Engineer: The surface this antibody Fv covers is a patch of strands and neighbouring loops on EC85, a protein from the Colletotrichum destructivum species complex.

The target is: MKISFPAALALAASVSAQELLSCKIQSQGNKVFVTDPALCSAARGRQVAGQGCVGNGLQRSDYAQACGERGDSSGNKGEVIPAGTC

The starting Fv is: VH: QVQLVQSGAEVKKPGSSVKVSCKASGGTFSDFAISWVRQAPGQGLEWMGGIILIYGKPNYAQKFQGRVTITADESTSTAYMELSSLRSEDTAVYYCARVILRKSGNIIILREEENIWGQGTTVTVSS VL: QSALTQPASVSASPGQSITISCTGTSSDVGGLDGVSWYQQHPGKAPKLLIFDVSKRLSGVSHRFSGSKSGNTASLTISGLQAEDEADYYCASFLTLTKMVFGTGTKVTVL

Structure prediction before any mutation:
């Protein structure tokens, strides 16, 4: 029996999705999005349109920690919001 | 004053595509984020996707991923939403909505109080 | 699932007050932070009334007020008038473009 699969091509095409993350502070009647590349550097992630593109849960956790250290003068803190895939 | 004017109503057959335009008059187009929202007859509002104009990057609700394409043309101050492989359940009024973004150093401020909506575009999908 | 829950309908007589609830779950992070309220008359685009929970857009009647407690935001319409008969939605921008909407409430003036 011959098995002729394009399985190798299908496996090469099944690339893992990366998660896009935003860092949001709800501040003084406005929504503030932190676009500092340092958040991405802390997560060893890629910066995409002011947001962090990460590939695993550890990177997401590091991004969230860096985001949570950001705040405004009223004590509001950064909160990670999923923004899709990248 | 800024207005969003959308293209006219369309009647489409299942399996075809529709492209709705949303033209901004007044203001600086590159300072906008444009969201696309639809409303089926007698139903609520459903976010489809949007585009951040200073970055030129669209994003999409997972429900529409693969069927929706959102683009913008700064030279004409026009955003577009194209929905392919239409089905009868895609019959809806399609709205564009705009908010102002202010970039300041390492932050972007979304000014929700300056949100405006287009008049809506009725798309009817019938077999 | 990213819809905020509202009652399907609320009714009252002219001059009365009504309150429309908008409820997120405890896992809906950011859904009620800075919530806004929209009014939609039949055949019209939604119109922003309230943003950032309680701030009225310029030109909106003081009869409209907003509040939030825990995982519930509320819109109150005092001194109900016939023109207030419409659909009402709570909403929030989660990201620069992504919006989440409530399920909508039809207000009927008796």
């Amino acid at each position: 029996m011959k098995i002729s699969f394009p399985a190798a091509l299908a496996l090469a095409a099944s690339v893992s999705a990366q998660e896009l993350l935003s860092c949001k502070i709800q501040s003084q009647g406005n929504k503030v999005f932190v676009t500092d590349p340092a958040l991405c550097s802390a997560a060893r992630g890629r910066q995409v349109a002011g947001q962090g593109c990460v590939g695993n849960g550890l990177q997401r956790s590091d991004y969230a920690q860096a985001c949570g250290e950001r705040g405004d003068s009223s004590g509001n803190k950064g909160e990670v919001i999923p923004a899709g895939t990248c | 004053q800024v207005q969003l004017v959308q293209s006219g109503a369309e009647v489409k057959k299942p399996g075809s595509s529709v492209k709705v335009s949303c033209k901004a008059s007044g203001g600086t187009f590159s300072d906008f984020a444009i969201s696309w929202v639809r409303q089926a007859p007698g139903q609520g509002l459903e976010w489809m996707g949007g585009i951040i104009l200073i970055y030129g990057k669209p994003n999409y609700a997972q429900k529409f991923q693969g069927r929706v394409t959102i683009t913008a043309d700064e030279s004409t101050s026009t955003a577009y939403m194209e929905l392919s492989s239409l089905r009868s359940e895609d019959t809806a009024v399609y709205y564009c909505a705009r908010v102002i973004l202010r970039k300041s150093g390492n932050i972007i401020i979304l000014r929700e109080e300056e949100n405006i909506w287009g008049q809506g575009t009725t798309v009817t999908v019938s077999s | 699932q990213s819809a905020l829950t509202q009652p399907a309908s609320v009714s009252a007589s002219p001059g009365q007050s009504i309150t429309i609830s908008c409820t997120g779950t405890s896992s809906d992070v950011g859904g009620l932070d800075g919530v806004s309220w929209y009014q939609q008359h039949p055949g019209k685009a939604p119109k922003l009334l309230i943003f950032d929970v309680s701030k009225r857009l310029s030109g909106v009647s003081h009869r409209f007020s907003g509040s939030k407690s825990g995982n519930t935001a509320s819109l109150t319409i005092s001194g109900l008038q016939a023109e207030d008969e419409a659909d009402y939605y709570c909403a929030s921008f989660l990201t620069l473009t992504k919006m989440v909407f409530g399920t909508g409430t039809k207000v009927t003036v008796l």

Analyst: Numbering runs sequentially along each chain. Heavy-chain CDR-H3 pairs its backbone with the target's K31 to D36 stretch, while CDR-H2 and the light-chain loops cover the flanks. All structures and binding effects here are computed from modelled interfaces, not measured.

Engineer: With that design as the parent, what does heavy-chain Y55F/R111N do?

Analyst: The modelled interaction gets weaker. In CDR-H2, Y55 rests against target A49 and G50; without the hydroxyl, it keeps only A49. In CDR-H3, position 111 loses a faint touch on target N30. Either change could be responsible.

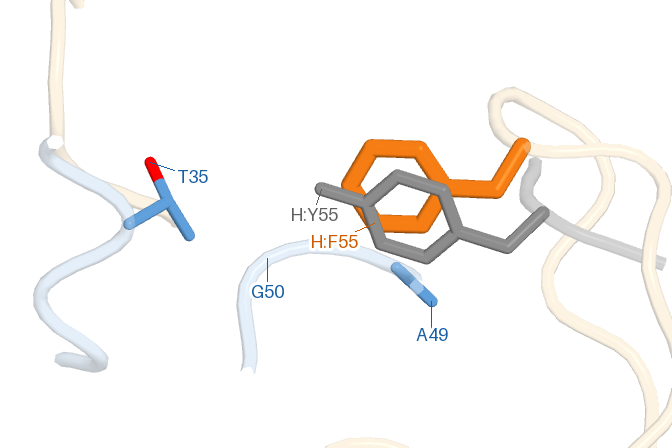
Heavy-chain Y55F near target T35, A49 and G50, with the old side chain gray, the new one orange and the target blue. In every panel, a dashed line is a polar contact in that particular model; a bond that most other predictions lack is treated as absent in the text.

Engineer: And light-chain V29L/D52W?

Analyst: This mutant is predicted to bind more weakly. In CDR-L2, tryptophan keeps D52's hydrogen bond to the target G29 backbone and reaches N30, but drops the bond to Q26. Extra bulk may be a poor trade on this polar patch. Light-chain 29 also stops grazing target E79 and I81.

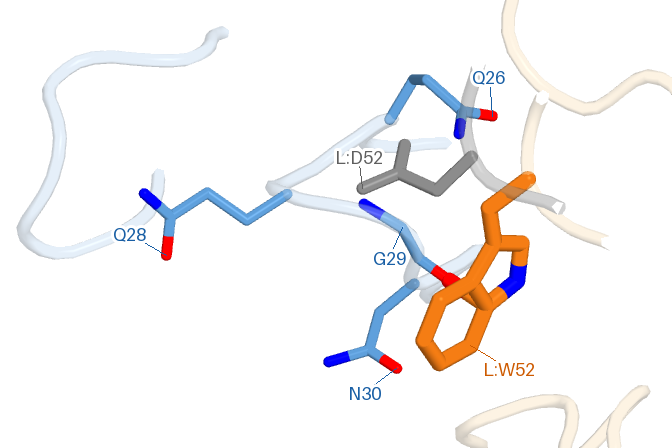
Light-chain D52W beside target Q26, G29 and N30.

Engineer: What about heavy-chain I109R with light-chain G34N?

Analyst: Predicted binding is far weaker, and no reliable pose emerges. In the parent, I109 lies against target N30, and G34 in CDR-L1 hydrogen-bonds through its backbone to target K31. Larger side chains may crowd this area, but that is a guess.

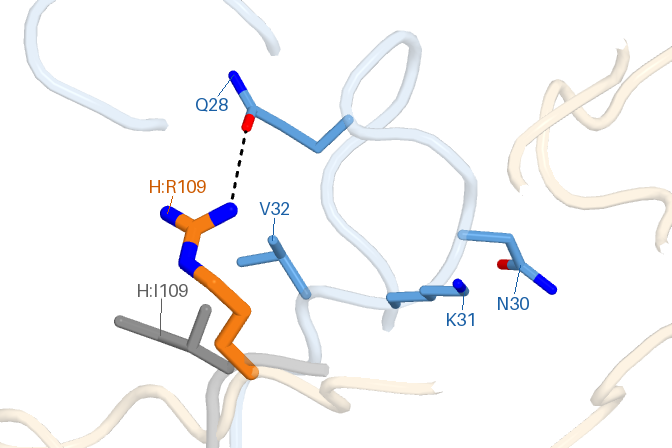
Heavy-chain I109R near target N30, K31 and V32.

Engineer: How does light-chain G30Q/L96F fare?

Analyst: It weakens the modelled interaction. Q30 reaches target I81, and F96 in CDR-L3 still meets target F33, but the pose shifts. Target K31 loses both its salt bridge with heavy-chain E112 and its bond to light-chain G34, which the new contacts apparently cannot offset.

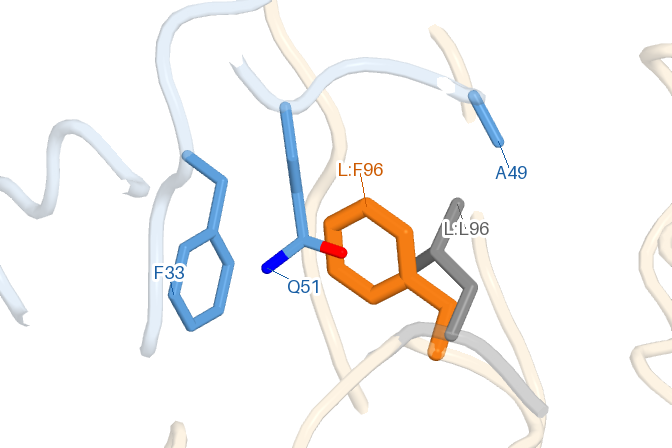
Light-chain L96F near target F33 and A49, with the old binder laid onto the new pose.

Engineer: Take heavy-chain E113G with light-chain K98P.

Analyst: Weaker binding is predicted. E113 has no stable target contact, and K98 merely brushes target P82. Yet backbone bonds vanish from heavy-chain N106 to target D36 and from light-chain G34 to target K31. Glycine loosens a backbone and proline constrains it, so altered loop shape is plausible.

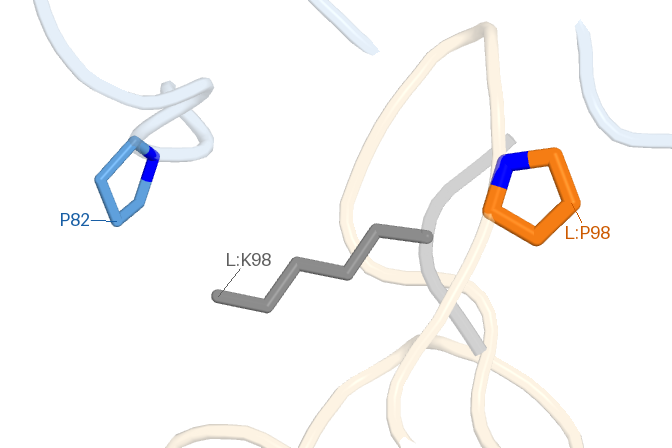
Light-chain K98P beside target P82.

Engineer: What happens with light-chain G34V/L94V?

Analyst: The modelled interaction gets much weaker, with no trustworthy pose. The parent's L94 lightly touches target K24, F33 and I81. Both replacements of G34 leave the pose uncertain, hinting that there is little room beside target K31, though each has a companion substitution.

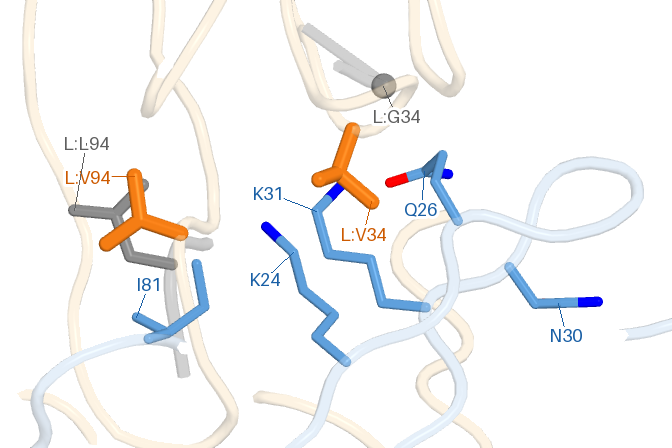
Light-chain G34V/L94V laid onto the earlier pose, near target K24, K31 and I81.

Engineer: And heavy-chain Y55F with light-chain T95V?

Analyst: The pair is predicted to bind more weakly. F55 keeps both target contacts this time, while light-chain 95 moves from target A83 to I81. Light-chain D33 gains a salt bridge to target K24, but hydrogen bonds from the light chain to target K31 and Q26 disappear, perhaps outweighing it.

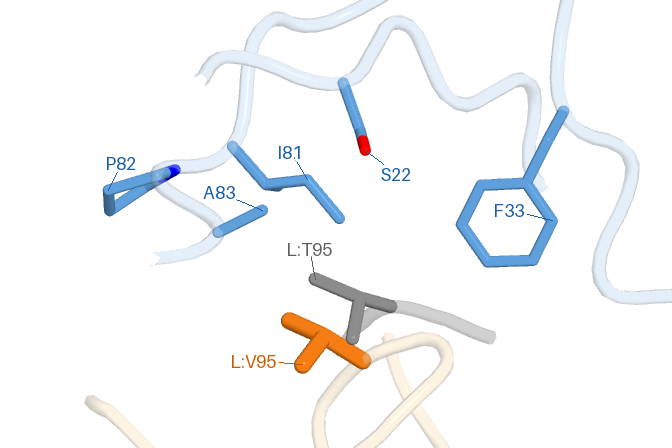
Light-chain T95V near target I81, P82 and A83.

Engineer: What of heavy-chain Y55M with light-chain F51S?

Analyst: Modelled binding weakens sharply. Methionine still covers target A49 and G50, and framework position 51 loses only a glancing contact with target G29. The contacts don't explain so large a drop.

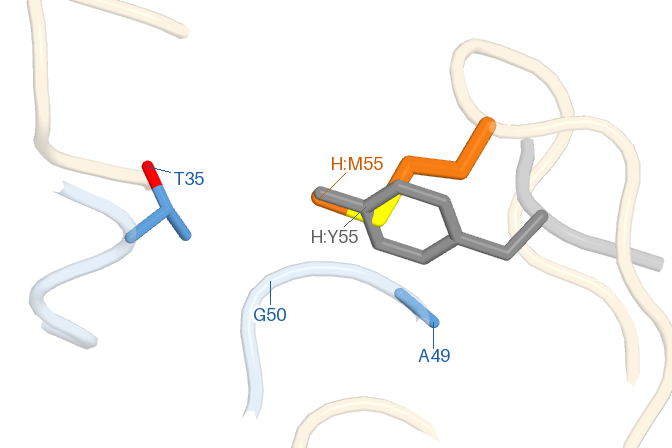
Heavy-chain Y55M near target A49 and G50.

Engineer: How about heavy-chain N106D/L110I, in CDR-H3?

Analyst: It is predicted to bind far more weakly. N106 hydrogen-bonds to target D36 through both backbone and side chain. Aspartate loses both bonds and puts two negative charges together, which a new salt bridge to target R70 seemingly cannot repay. I110 retains the backbone bond to target K31 and the packing on F33.

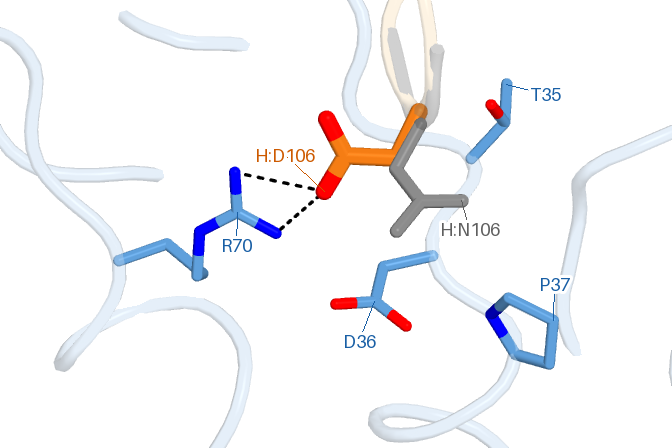
Heavy-chain N106D among target T35, D36 and R70.

Engineer: And light-chain K55H/S92G?

Analyst: The interaction gets weaker in the model. K55 in CDR-L2 skims target Q28 and G29, and S92 in CDR-L3 skims target K31. Neither replacement holds a contact, but such small losses leave the cause unclear.

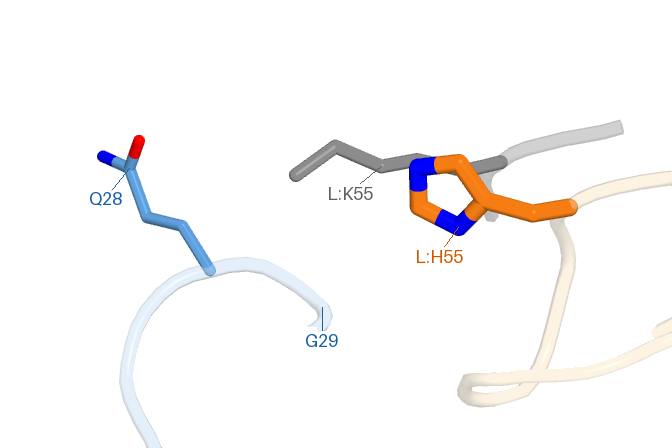
Light-chain K55H beside target Q28 and G29.

Engineer: What does heavy-chain N106S with light-chain L94G do?

Analyst: Much weaker binding is expected. Serine keeps the bonds to target T35 but loses those to D36, even without adding a charge. Glycine also gives up L94's light contacts with target K24 and F33, so both may contribute.

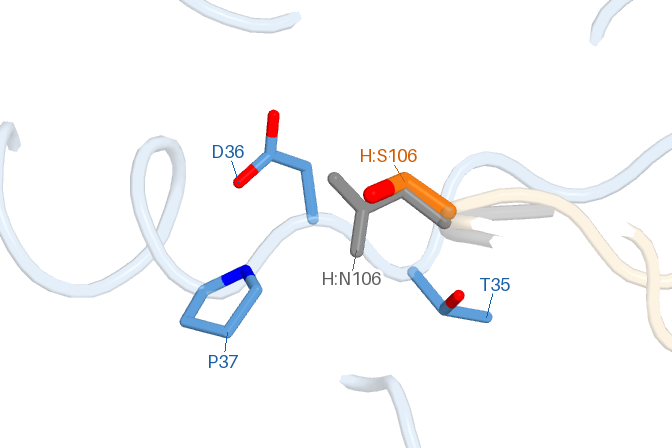
Heavy-chain N106S near target T35, D36 and P37.

Engineer: Consider heavy-chain I107R with light-chain L96T.

Analyst: This mutant is predicted to bind more tightly and becomes the parent. Arginine preserves isoleucine's packing on target V32 and adds a hydrogen bond to the target G71 backbone, as suits a long carbon stem with a polar tip. The smaller T96 still meets target F33. The added bond is a plausible cause, but neither substitution is tested alone.

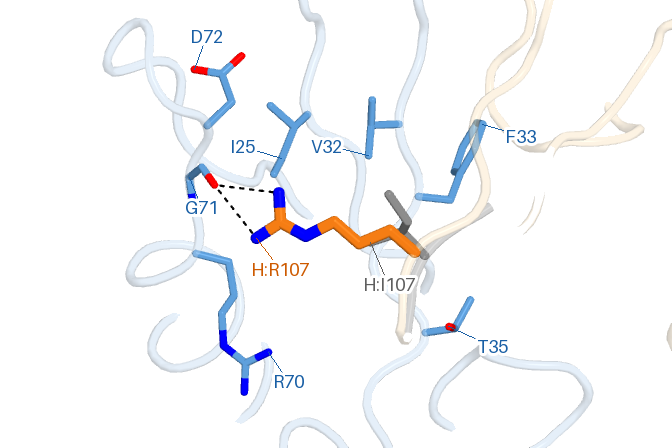
Heavy-chain I107R near target V32 and G71.

Engineer: On that parent, what about heavy-chain N106H/E112Y?

Analyst: The modelled interaction becomes far weaker. Histidine, like aspartate and serine, loses the hydrogen bonds to target D36. Tyrosine lies against target N30 and K31 but cannot form E112's salt bridge, probably a further cost.

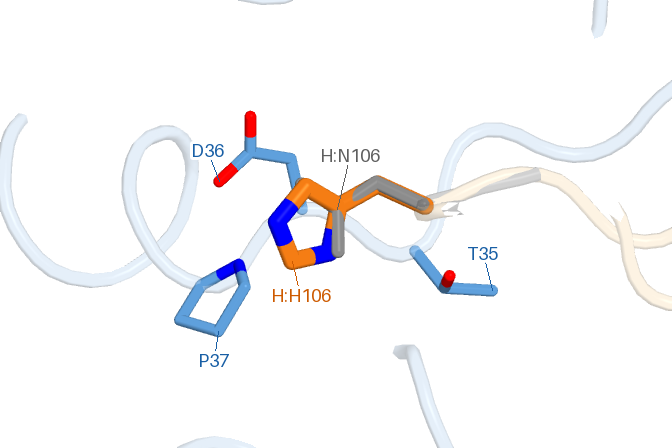
Heavy-chain N106H near target T35, D36 and P37.

Engineer: And heavy-chain G56N/K57T, in CDR-H2?

Analyst: The modelled interaction gets stronger, and both substitutions carry forward. Lysine only grazes target A49, whereas the compact threonine settles against it, which may suit that small nonpolar surface. N56 makes no lasting target contact, though it could help shape the loop.

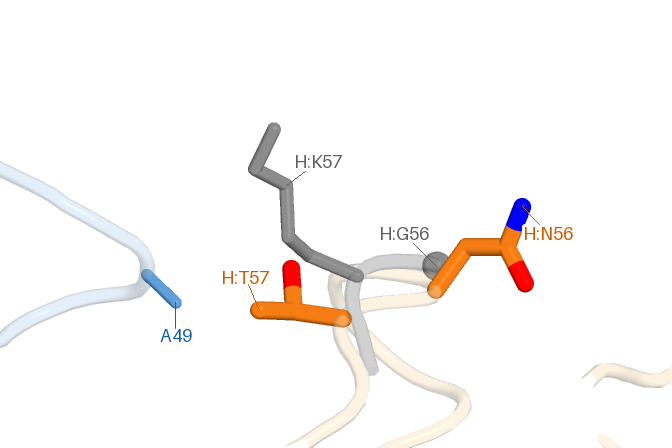
Heavy-chain G56N/K57T beside target A49.

Engineer: What does heavy-chain S104E/R111N do?

Analyst: Predicted binding is about the same, so the parent stays. Position 104 has no stable target contact either way, and N111 just brushes target G29 and N30. Both positions seem tolerant, which hints that Y55F is the costlier half of Y55F/R111N, although the backgrounds differ.

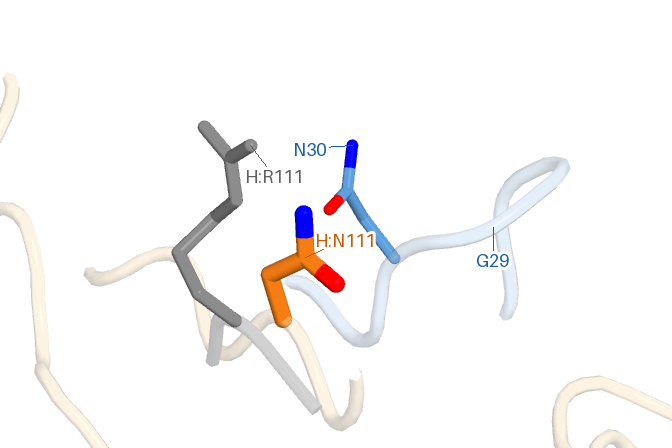
Heavy-chain R111N near target G29 and N30.

Engineer: How does light-chain D33N/V35A fare?

Analyst: It is predicted to bind much more weakly. D33 rests on target Q26, close to the like-charged E79. Asparagine removes that repulsion and hydrogen-bonds to target K24 and K31, but the pose shifts, and light-chain G34 and F93 lose their K31 contacts. Position 35 has no stable target contact, so it may act by supporting CDR-L1.

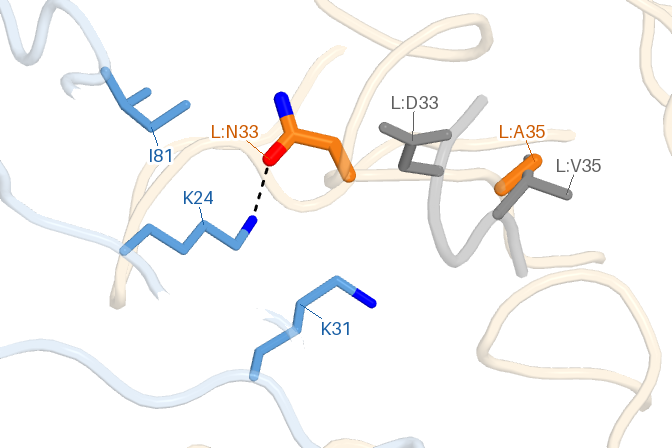
Light-chain D33N/V35A near target K24, K31 and I81, with the old binder laid onto the new pose.

Engineer: Which design comes out best overall?

Analyst: The one with heavy-chain G56N/K57T/I107R and light-chain L96T. It is predicted to bind far more tightly than the start, with a confidently modelled interface.

Its sequences are: VH: QVQLVQSGAEVKKPGSSVKVSCKASGGTFSDFAISWVRQAPGQGLEWMGGIILIYNTPNYAQKFQGRVTITADESTSTAYMELSSLRSEDTAVYYCARVILRKSGNRIILREEENIWGQGTTVTVSS VL: QSALTQPASVSASPGQSITISCTGTSSDVGGLDGVSWYQQHPGKAPKLLIFDVSKRLSGVSHRFSGSKSGNTASLTISGLQAEDEADYYCASFLTTTKMVFGTGTKVTVL

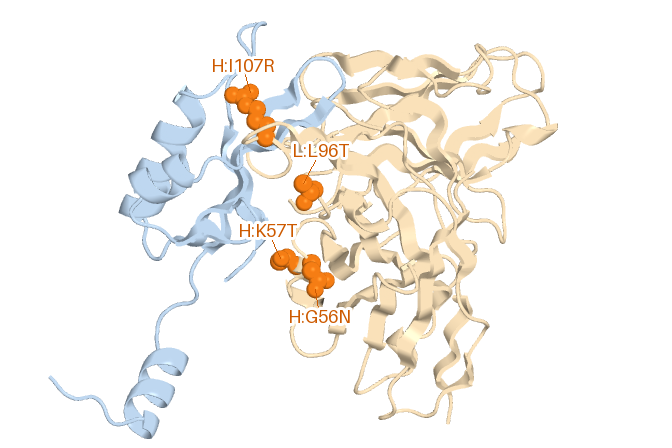
The whole final complex, target pale blue and binder pale orange, with side chains that differ from the start as orange spheres.

Engineer: So what does this target want from a binder?

Analyst: The predictions favor backbone pairing of heavy-chain N106, I108 and L110 with target K31 to D36. Asparagine is preferred at 106, perhaps for its backbone bond to D36, since the side-chain bond is absent from the final model. Target K31 is well served by acidic heavy-chain E112, tiny light-chain G34 and aromatic light-chain F93.

At the edges, they favor heavy-chain arginine at 107 reaching target G71, heavy-chain tyrosine at 55 and threonine at 57 against target A49, and a modest side chain at light-chain 96 against target F33. They disfavor bulk at light-chain 34 or 52, an acid facing target D36, and new contacts that come at the expense of those around target K31. Because the substitutions come in pairs, each preference for a single position remains an inference.